Client: The site on my target has a phenylalanine on a strand, with its ring facing the binder. The target is a SPOR domain-containing protein from Hyphomicrobiales, possibly just one domain of it.

Target sequence: MQIASQPTADGAQSTYQDLARRYGSILGGKGVNIVRADIPGKGTYYRVRIPSSTRNEAISLCEKYKAAGGSCFVSK

My starting 91-residue minibinder: SMLARLRDEIRRVLDRTEREAKREGGGDPAVRANVFLDQALYIIDLVEDGDAEEARVNLRSLEDNFRGLSPAMQRRAAELVRHLRELVAAA

Predicted complex (target, then binder):
Amino acid sequence: MQIASQPTADGAQSTYQDLARRYGSILGGKGVNIVRADIPGKGTYYRVRIPSSTRNEAISLCEKYKAAGGSCFVSK
Amino acid sequence: SMLARLRDEIRRVLDRTEREAKREGGGDPAVRANVFLDQALYIIDLVEDGDAEEARVNLRSLEDNFRGLSPAMQRRAAELVRHLRELVAAA
Repeated sequence: MQIASQPTADGAQSTYQDLARRYGSILGGKGVNIVRADIPGKGTYYRVRIPSSTRNEAISLCEKYKAAGGSCFVSK
Repeated sequence: SMLARLRDEIRRVLDRTEREAKREGGGDPAVRANVFLDQALYIIDLVEDGDAEEARVNLRSLEDNFRGLSPAMQRRAAELVRHLRELVAAA
């Protein structure tokens, strides 16, 4: 489940810490992967992803997060 | 190609969004905008890979995320959403 994308690694980390604090009941204890991605013609971005064991778990978590006011999507 | 033009459109919207975030100090509107635009890029990747069913699922999800964007961001992204709908419908 992806919850943020930032142009710097520090920005991605800070964004994660803020979201995890505010949405602790949903995001707490699940860990985080900050994944570097290159966008052709724009540069490097750092995607903040919450790991899940299955795609169905990721979808369910994203729906809960959106219901609480968050923004997310599930990627392969 | 159409996919290249859509990627360019997303890049231009992203550049504009980053400029506005610097002027306004960022925050939740900027975070939501970046998630939305990254999902738009993912949909284009799905169409390029021939995964039309996943592209349709993600288009519906992107439209949900669009509703959470600020009014200014919705204006910046409205044409992009229309183009993504056309792309996915043709897939």

Consultant: That is the target's F73. Your binder lays its second helix across it, with the first and third helices touching other parts of the site. Every structure and every effect of a swap here is computed, not measured.

Client: For the first round, do D15→E, R32→L, Y42→A and N58→L together leave binding unchanged?

Consultant: No, predicted binding falls sharply. Binder position 15 loses its salt bridge to target K42, and position 32 its hydrogen bond to the target's G69 backbone. Alanine at 42 gives up the tyrosine's contacts with target S75 and K76. The new leucine at 58 rests on target F73, apparently too little compensation.

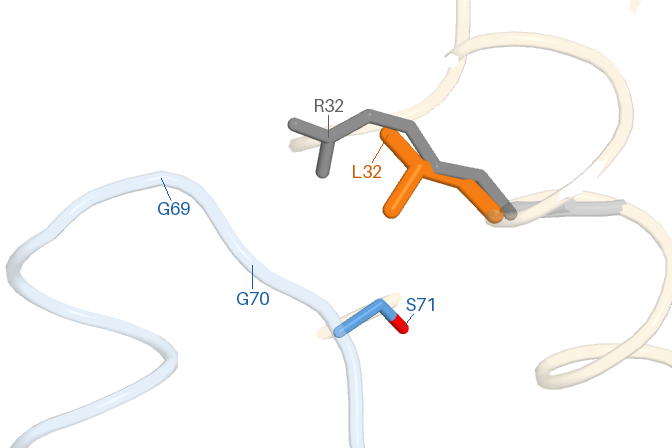
Binder R32→L near target G69, G70 and S71, with the old side chain gray, the new one orange and target residues blue. Dashes in these pictures mark polar contacts in a single prediction; the text goes by what most predictions agree on, which may be fewer bonds.

Client: Comment on whether V35→L, in the second helix, favours or disfavours binding.

Consultant: It favours binding in the prediction. Valine already sits against target I3, A4, S71, C72 and F73. Leucine keeps those contacts and reaches Q2 as well, so its extra carbon probably fills this patch better. This becomes the working design.

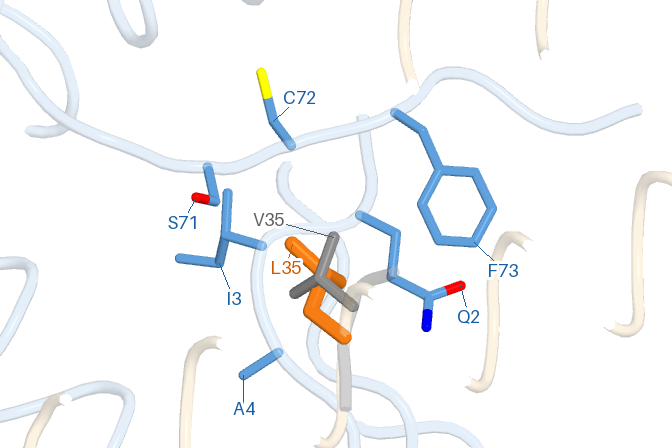
Binder V35→L among target Q2, I3, A4, S71, C72 and F73.

Client: Would ordering D38→N give me a better binder than I have now?

Consultant: No, a worse one is predicted. The aspartate forms hydrogen bonds with target Q2 and S5 and a salt bridge with R47. Asparagine, similar in size but neutral, holds only S5, which suggests the charge matters.

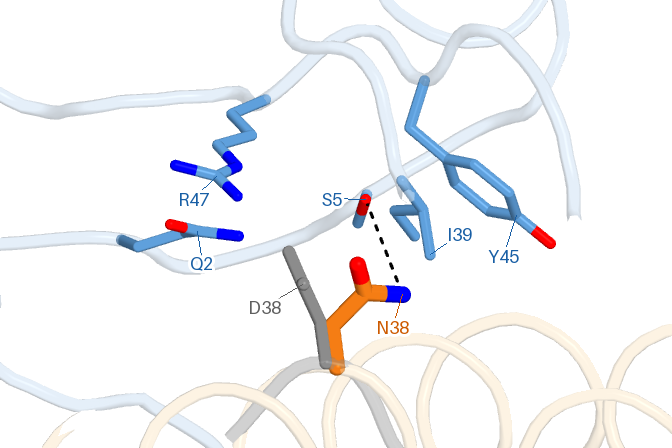
Binder D38→N beside target Q2, S5, I39, Y45 and R47.

Client: Do R11→Q, L14→I, D28→N and N58→E leave binding unchanged?

Consultant: No, modelled binding goes down. The binder's new Q11 gains a hydrogen bond to target Y45, but I14 slips off target K42 and N28 loses the salt bridge to target R22. Binder D15 also lets go of that lysine. No single swap can be blamed.

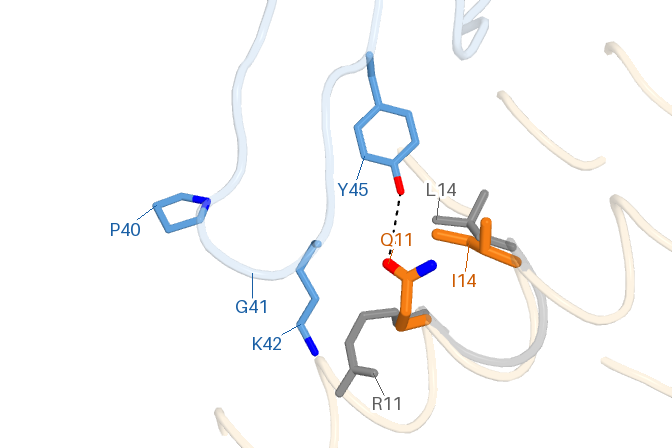
Binder R11→Q and L14→I near target P40, G41, K42 and Y45.

Client: Does G68→K, in the third helix, favour or disfavour binding?

Consultant: It does neither, as predicted. Glycine has no lasting contact, while lysine donates hydrogen bonds to the backbone of target K66 and G70. Such bonds may gain little over bonds to water. The working design keeps glycine.

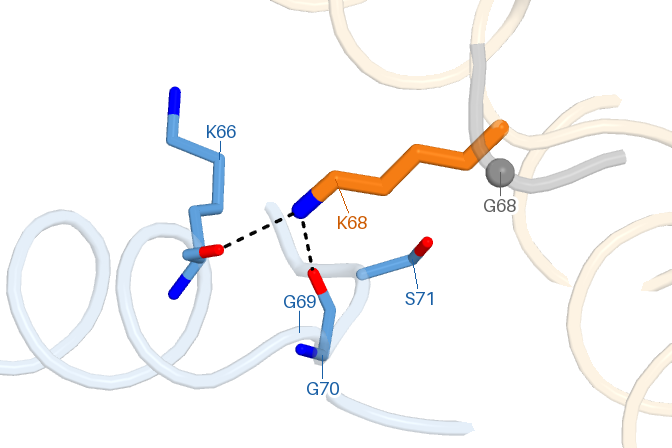
Binder G68→K by target K66, G69, G70 and S71.

Client: Would ordering N34→H, N58→Q, F66→Y and G68→K give me a better binder?

Consultant: Yes, a better one is expected. Glutamine at 58 reaches far enough to hydrogen-bond with the target's V74 backbone, which asparagine only brushes. Histidine at 34 loses a bond to the target's S5 backbone, binder Y66 stays off the interface, and binder K68 repeats its backbone bonds. The glutamine is a plausible contributor, but it is not isolated. All four join the working design.

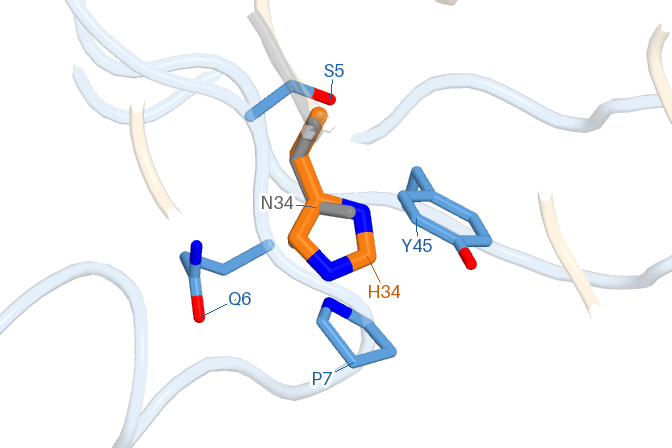
Binder N34→H next to target S5, Q6, P7 and Y45.

Client: Does D64→Y leave binding unchanged?

Consultant: Yes, essentially unchanged in the model. A salt bridge to target K66 gives way to a ring lying against that lysine, perhaps an even trade. The aspartate stays.

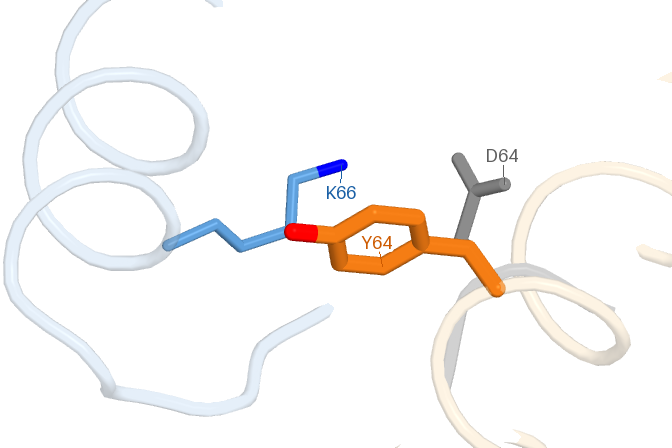
Binder D64→Y beside target K66.

Client: Comment on L14→F, E18→K, L35→E and D38→M as a set.

Consultant: They strongly disfavour predicted binding. Lysine at 18 loses the glutamate's bonds to target K42 and Y45, and phenylalanine at 14 also leaves Y45. Glutamate at 35 finds hydrogen bonds but abandons target I3 and F73, while methionine cannot form a salt bridge with target R47. Charge pairing and nonpolar contact suffer together.

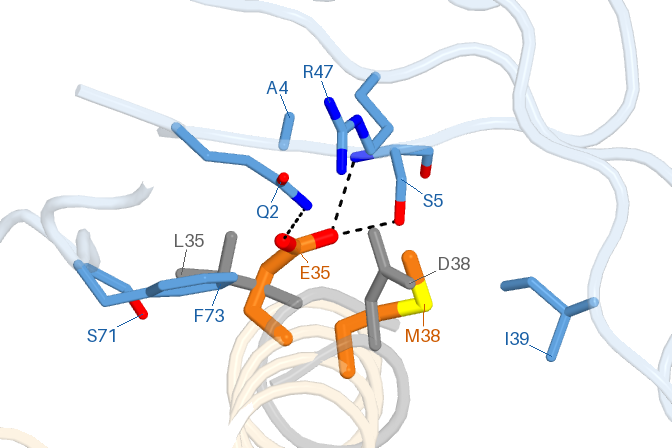
Binder L35→E and D38→M among target Q2, A4, S5, I39, R47, S71 and F73.

Client: Would ordering D15→E, D28→F, V31→Y and L35→Y improve my binder?

Consultant: No, it is predicted to be far worse. The rings do make contacts: binder Y31 reaches target L19, and binder Y35 bonds to the backbone of target C72 and F73. But binder positions 15 and 18 lose their salt bridges to target K42, and position 28 its bridge to target R22. The added bulk may unseat the binder.

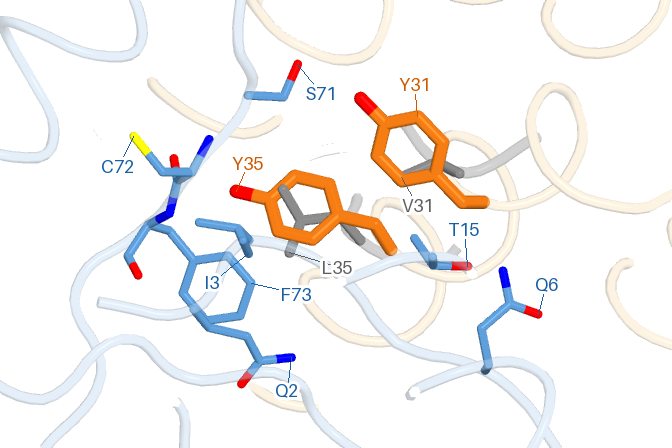
Binder L35→Y and V31→Y near target Q2, I3, Q6, T15, S71, C72 and F73.

Client: Do I10→S, P29→I, H34→Y and Q58→N leave binding unchanged?

Consultant: No, computed binding drops. Tyrosine at 34 lies more fully against target S5, Q6, P7 and Y45, but shortening 58 removes the bond to target V74. That fits a useful role for glutamine, though the swaps at 10 and 29, both off the interface, could affect the binder's fold.

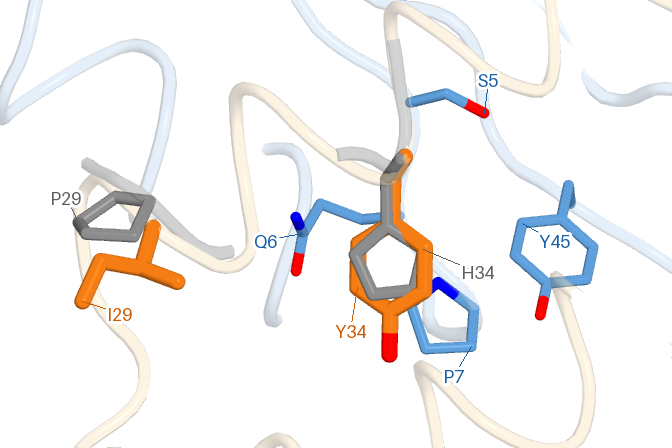
Binder H34→Y and P29→I, with target S5, Q6, P7 and Y45.

Client: Do L35→A, D38→M, L41→F and E54→D favour or disfavour binding?

Consultant: They disfavour it heavily in the prediction. Alanine only grazes the patch that leucine fills, and methionine gives up the polar bonds to target Q2, S5 and R47. The shorter acid at 54 no longer reaches target R55. Phenylalanine at 41 simply keeps leucine's contact with target I39.

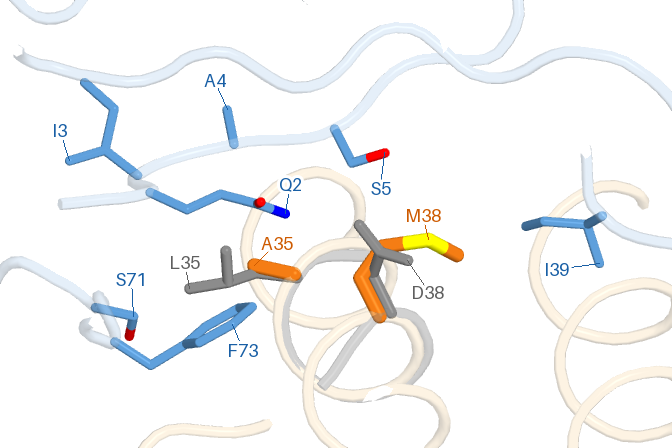
Binder L35→A and D38→M among target Q2, I3, A4, S5, I39, S71 and F73.

Client: Would ordering L35→F alone give me a better binder?

Consultant: No, a much worse one is expected. The ring touches the same target residues as leucine, yet binder D15 and E18 both lose their salt bridges to target K42. I infer that it fits this patch poorly and shifts the first helix.

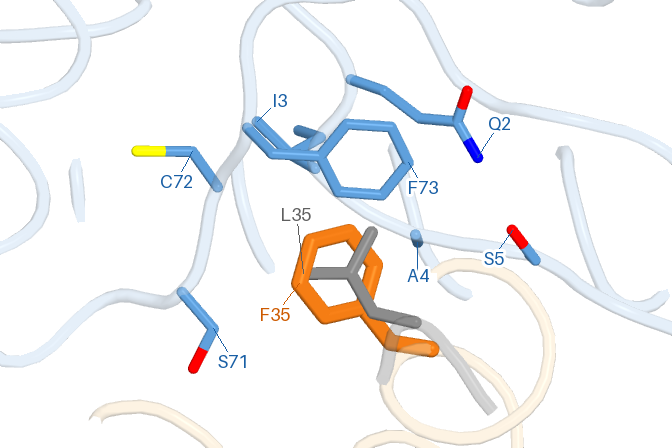
Binder L35→F against target Q2, I3, A4, S5, S71, C72 and F73.

Client: Do E18→K, D28→E, R32→N and D51→K leave binding unchanged?

Consultant: No, predicted binding goes down steeply. Both charge reversals replace an acid paired with a target lysine: position 18 loses K42, and position 51 loses K76. Asparagine at 32 drops the bond to the target's G69 backbone. Glutamate at 28 keeps target R22 and adds a hydrogen bond to Y23, but any benefit is hidden.

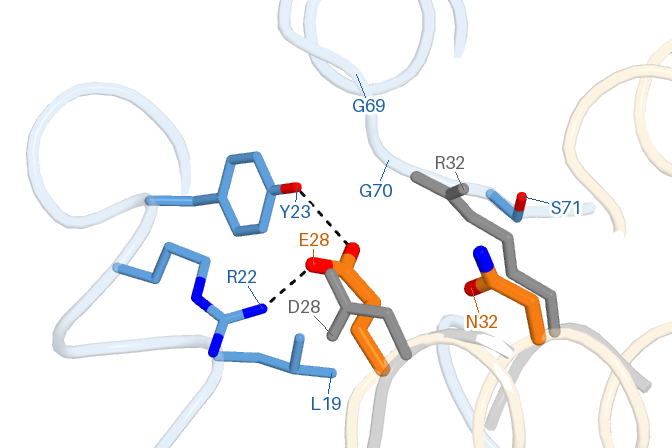
Binder D28→E and R32→N near target L19, R22, Y23, G69, G70 and S71.

Client: Comment on whether L14→F by itself favours binding.

Consultant: It disfavours modelled binding. Both side chains lie against target K42 and Y45, so the contacts do not explain the drop.

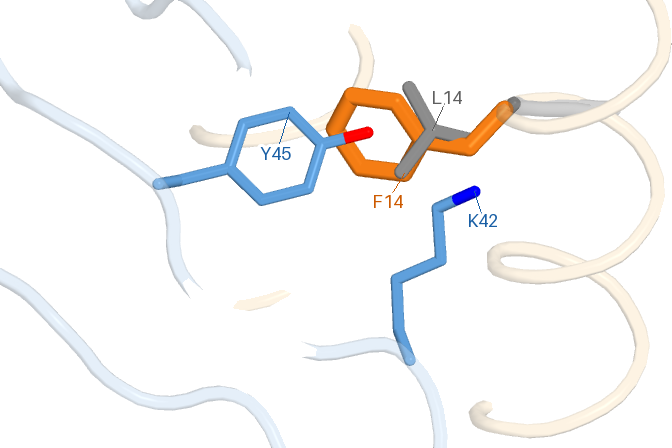
Binder L14→F against target K42 and Y45.

Client: Would ordering D15→Y, Q39→E, Y42→W and D64→N get me a better binder?

Consultant: No, a far worse one by prediction. Removing the acids at 15 and 64 breaks salt bridges to target K42 and K66. Tryptophan covers target F73, S75 and K76 but lacks tyrosine's hydrogen bond to the K76 backbone. Position 39 stays on target F73, now setting a charge against a nonpolar ring.

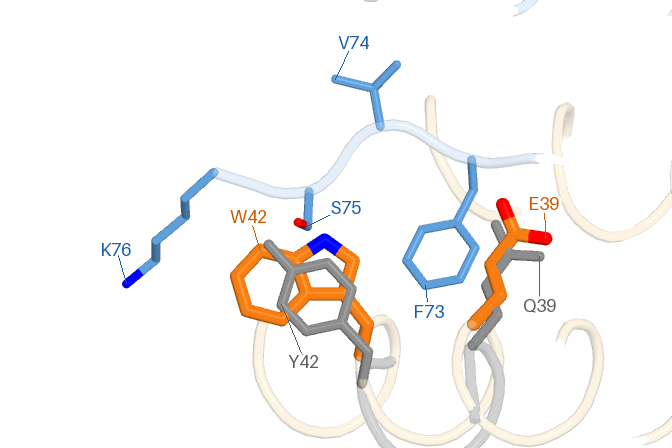
Binder Y42→W and Q39→E along target F73, V74, S75 and K76.

Client: Does L35→Y on its own leave binding unchanged?

Consultant: No, computed binding falls a long way. Tyrosine bonds to the backbone of target C72 and F73 but loses Q2 and A4, and binder R11, E18 and R32 each lose a hydrogen bond. As with phenylalanine, the ring seems too bulky here.

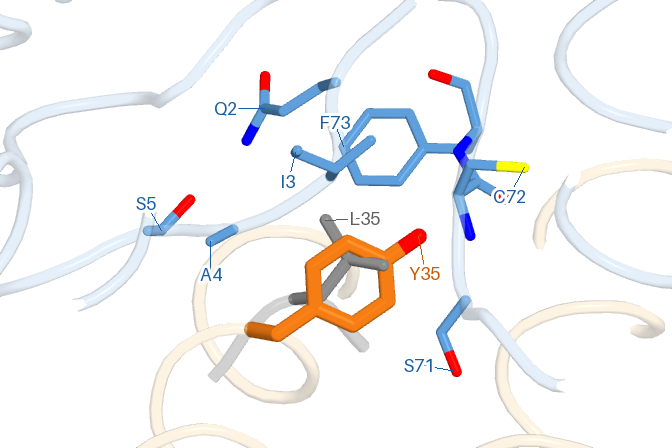
Binder L35→Y among target Q2, I3, A4, S5, S71, C72 and F73.

Client: Do L14→I, D38→E, N65→D and K68→P favour or disfavour binding?

Consultant: They markedly disfavour it in the model. Glutamate at 38 keeps target R47 and S5 but loses Q2, and isoleucine at 14 leaves target Y45. Aspartate at 65 gives up a bond to the target's C72 backbone and replaces binder D64 as the partner of target K66. Proline loses lysine's backbone bonds and may distort the third helix.

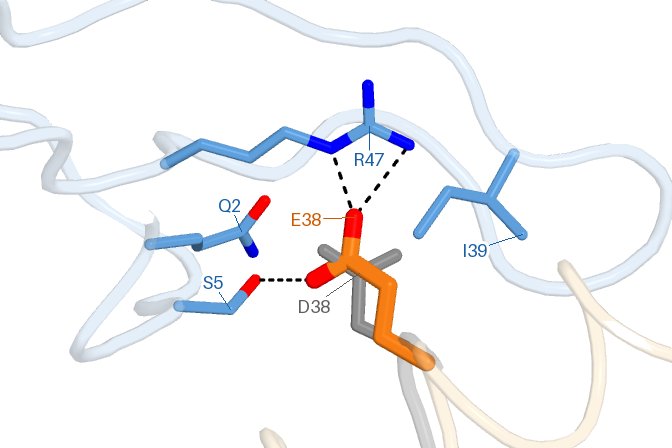
Binder D38→E beside target Q2, S5, I39 and R47.

Client: Would ordering V31→E give me a better binder?

Consultant: No, a worse one is predicted. Glutamate keeps valine's contact with target T15 and adds a hydrogen bond to it, but brings a negative charge close to target D18. Repulsion probably outweighs the new bond.

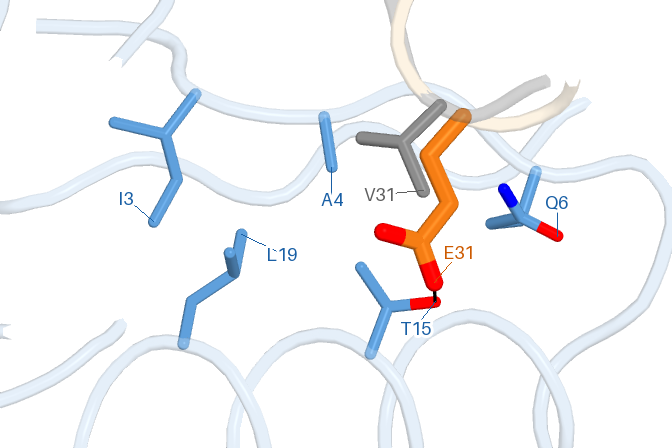
Binder V31→E near target I3, A4, Q6, T15 and L19.

Client: Which design comes out best overall?

Consultant: The working design with V35→L, N34→H, N58→Q, F66→Y and G68→K. It is predicted to bind far better than the start, with a confidently modelled interface.

Its sequence: SMLARLRDEIRRVLDRTEREAKREGGGDPAVRAHLFLDQALYIIDLVEDGDAEEARVQLRSLEDNYRKLSPAMQRRAAELVRHLRELVAAA

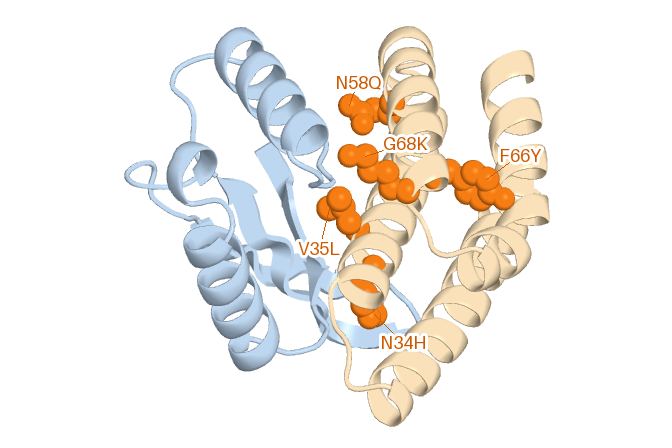
The final complex, with the target pale blue, the binder pale orange and side chains that differ from the start as orange spheres.

Client: So what does this target want from a binder?

Consultant: The predictions favour leucine at binder position 35, filling the patch around target I3 and F73, and aspartate at 38, holding target Q2, S5 and R47. They also prefer leucine over phenylalanine at 14, and valine over glutamate at 31. Single swaps support each of these.

On the weaker evidence of grouped swaps, they favour binder D15 and E18 around target K42, and acids at 28, 51 and 54 facing target R22, K76 and R55. The same goes for binder R32, Y42 and Q58, which bond to the target's backbone. Positions 64 and 68 look more tolerant.

Avoid aromatic rings at 35, a neutral replacement at 38, an acid at 31, and probably lysines facing the target's lysines. In these predictions, an extra hydrogen bond is a poor trade if it spoils the fit or brings like charges together.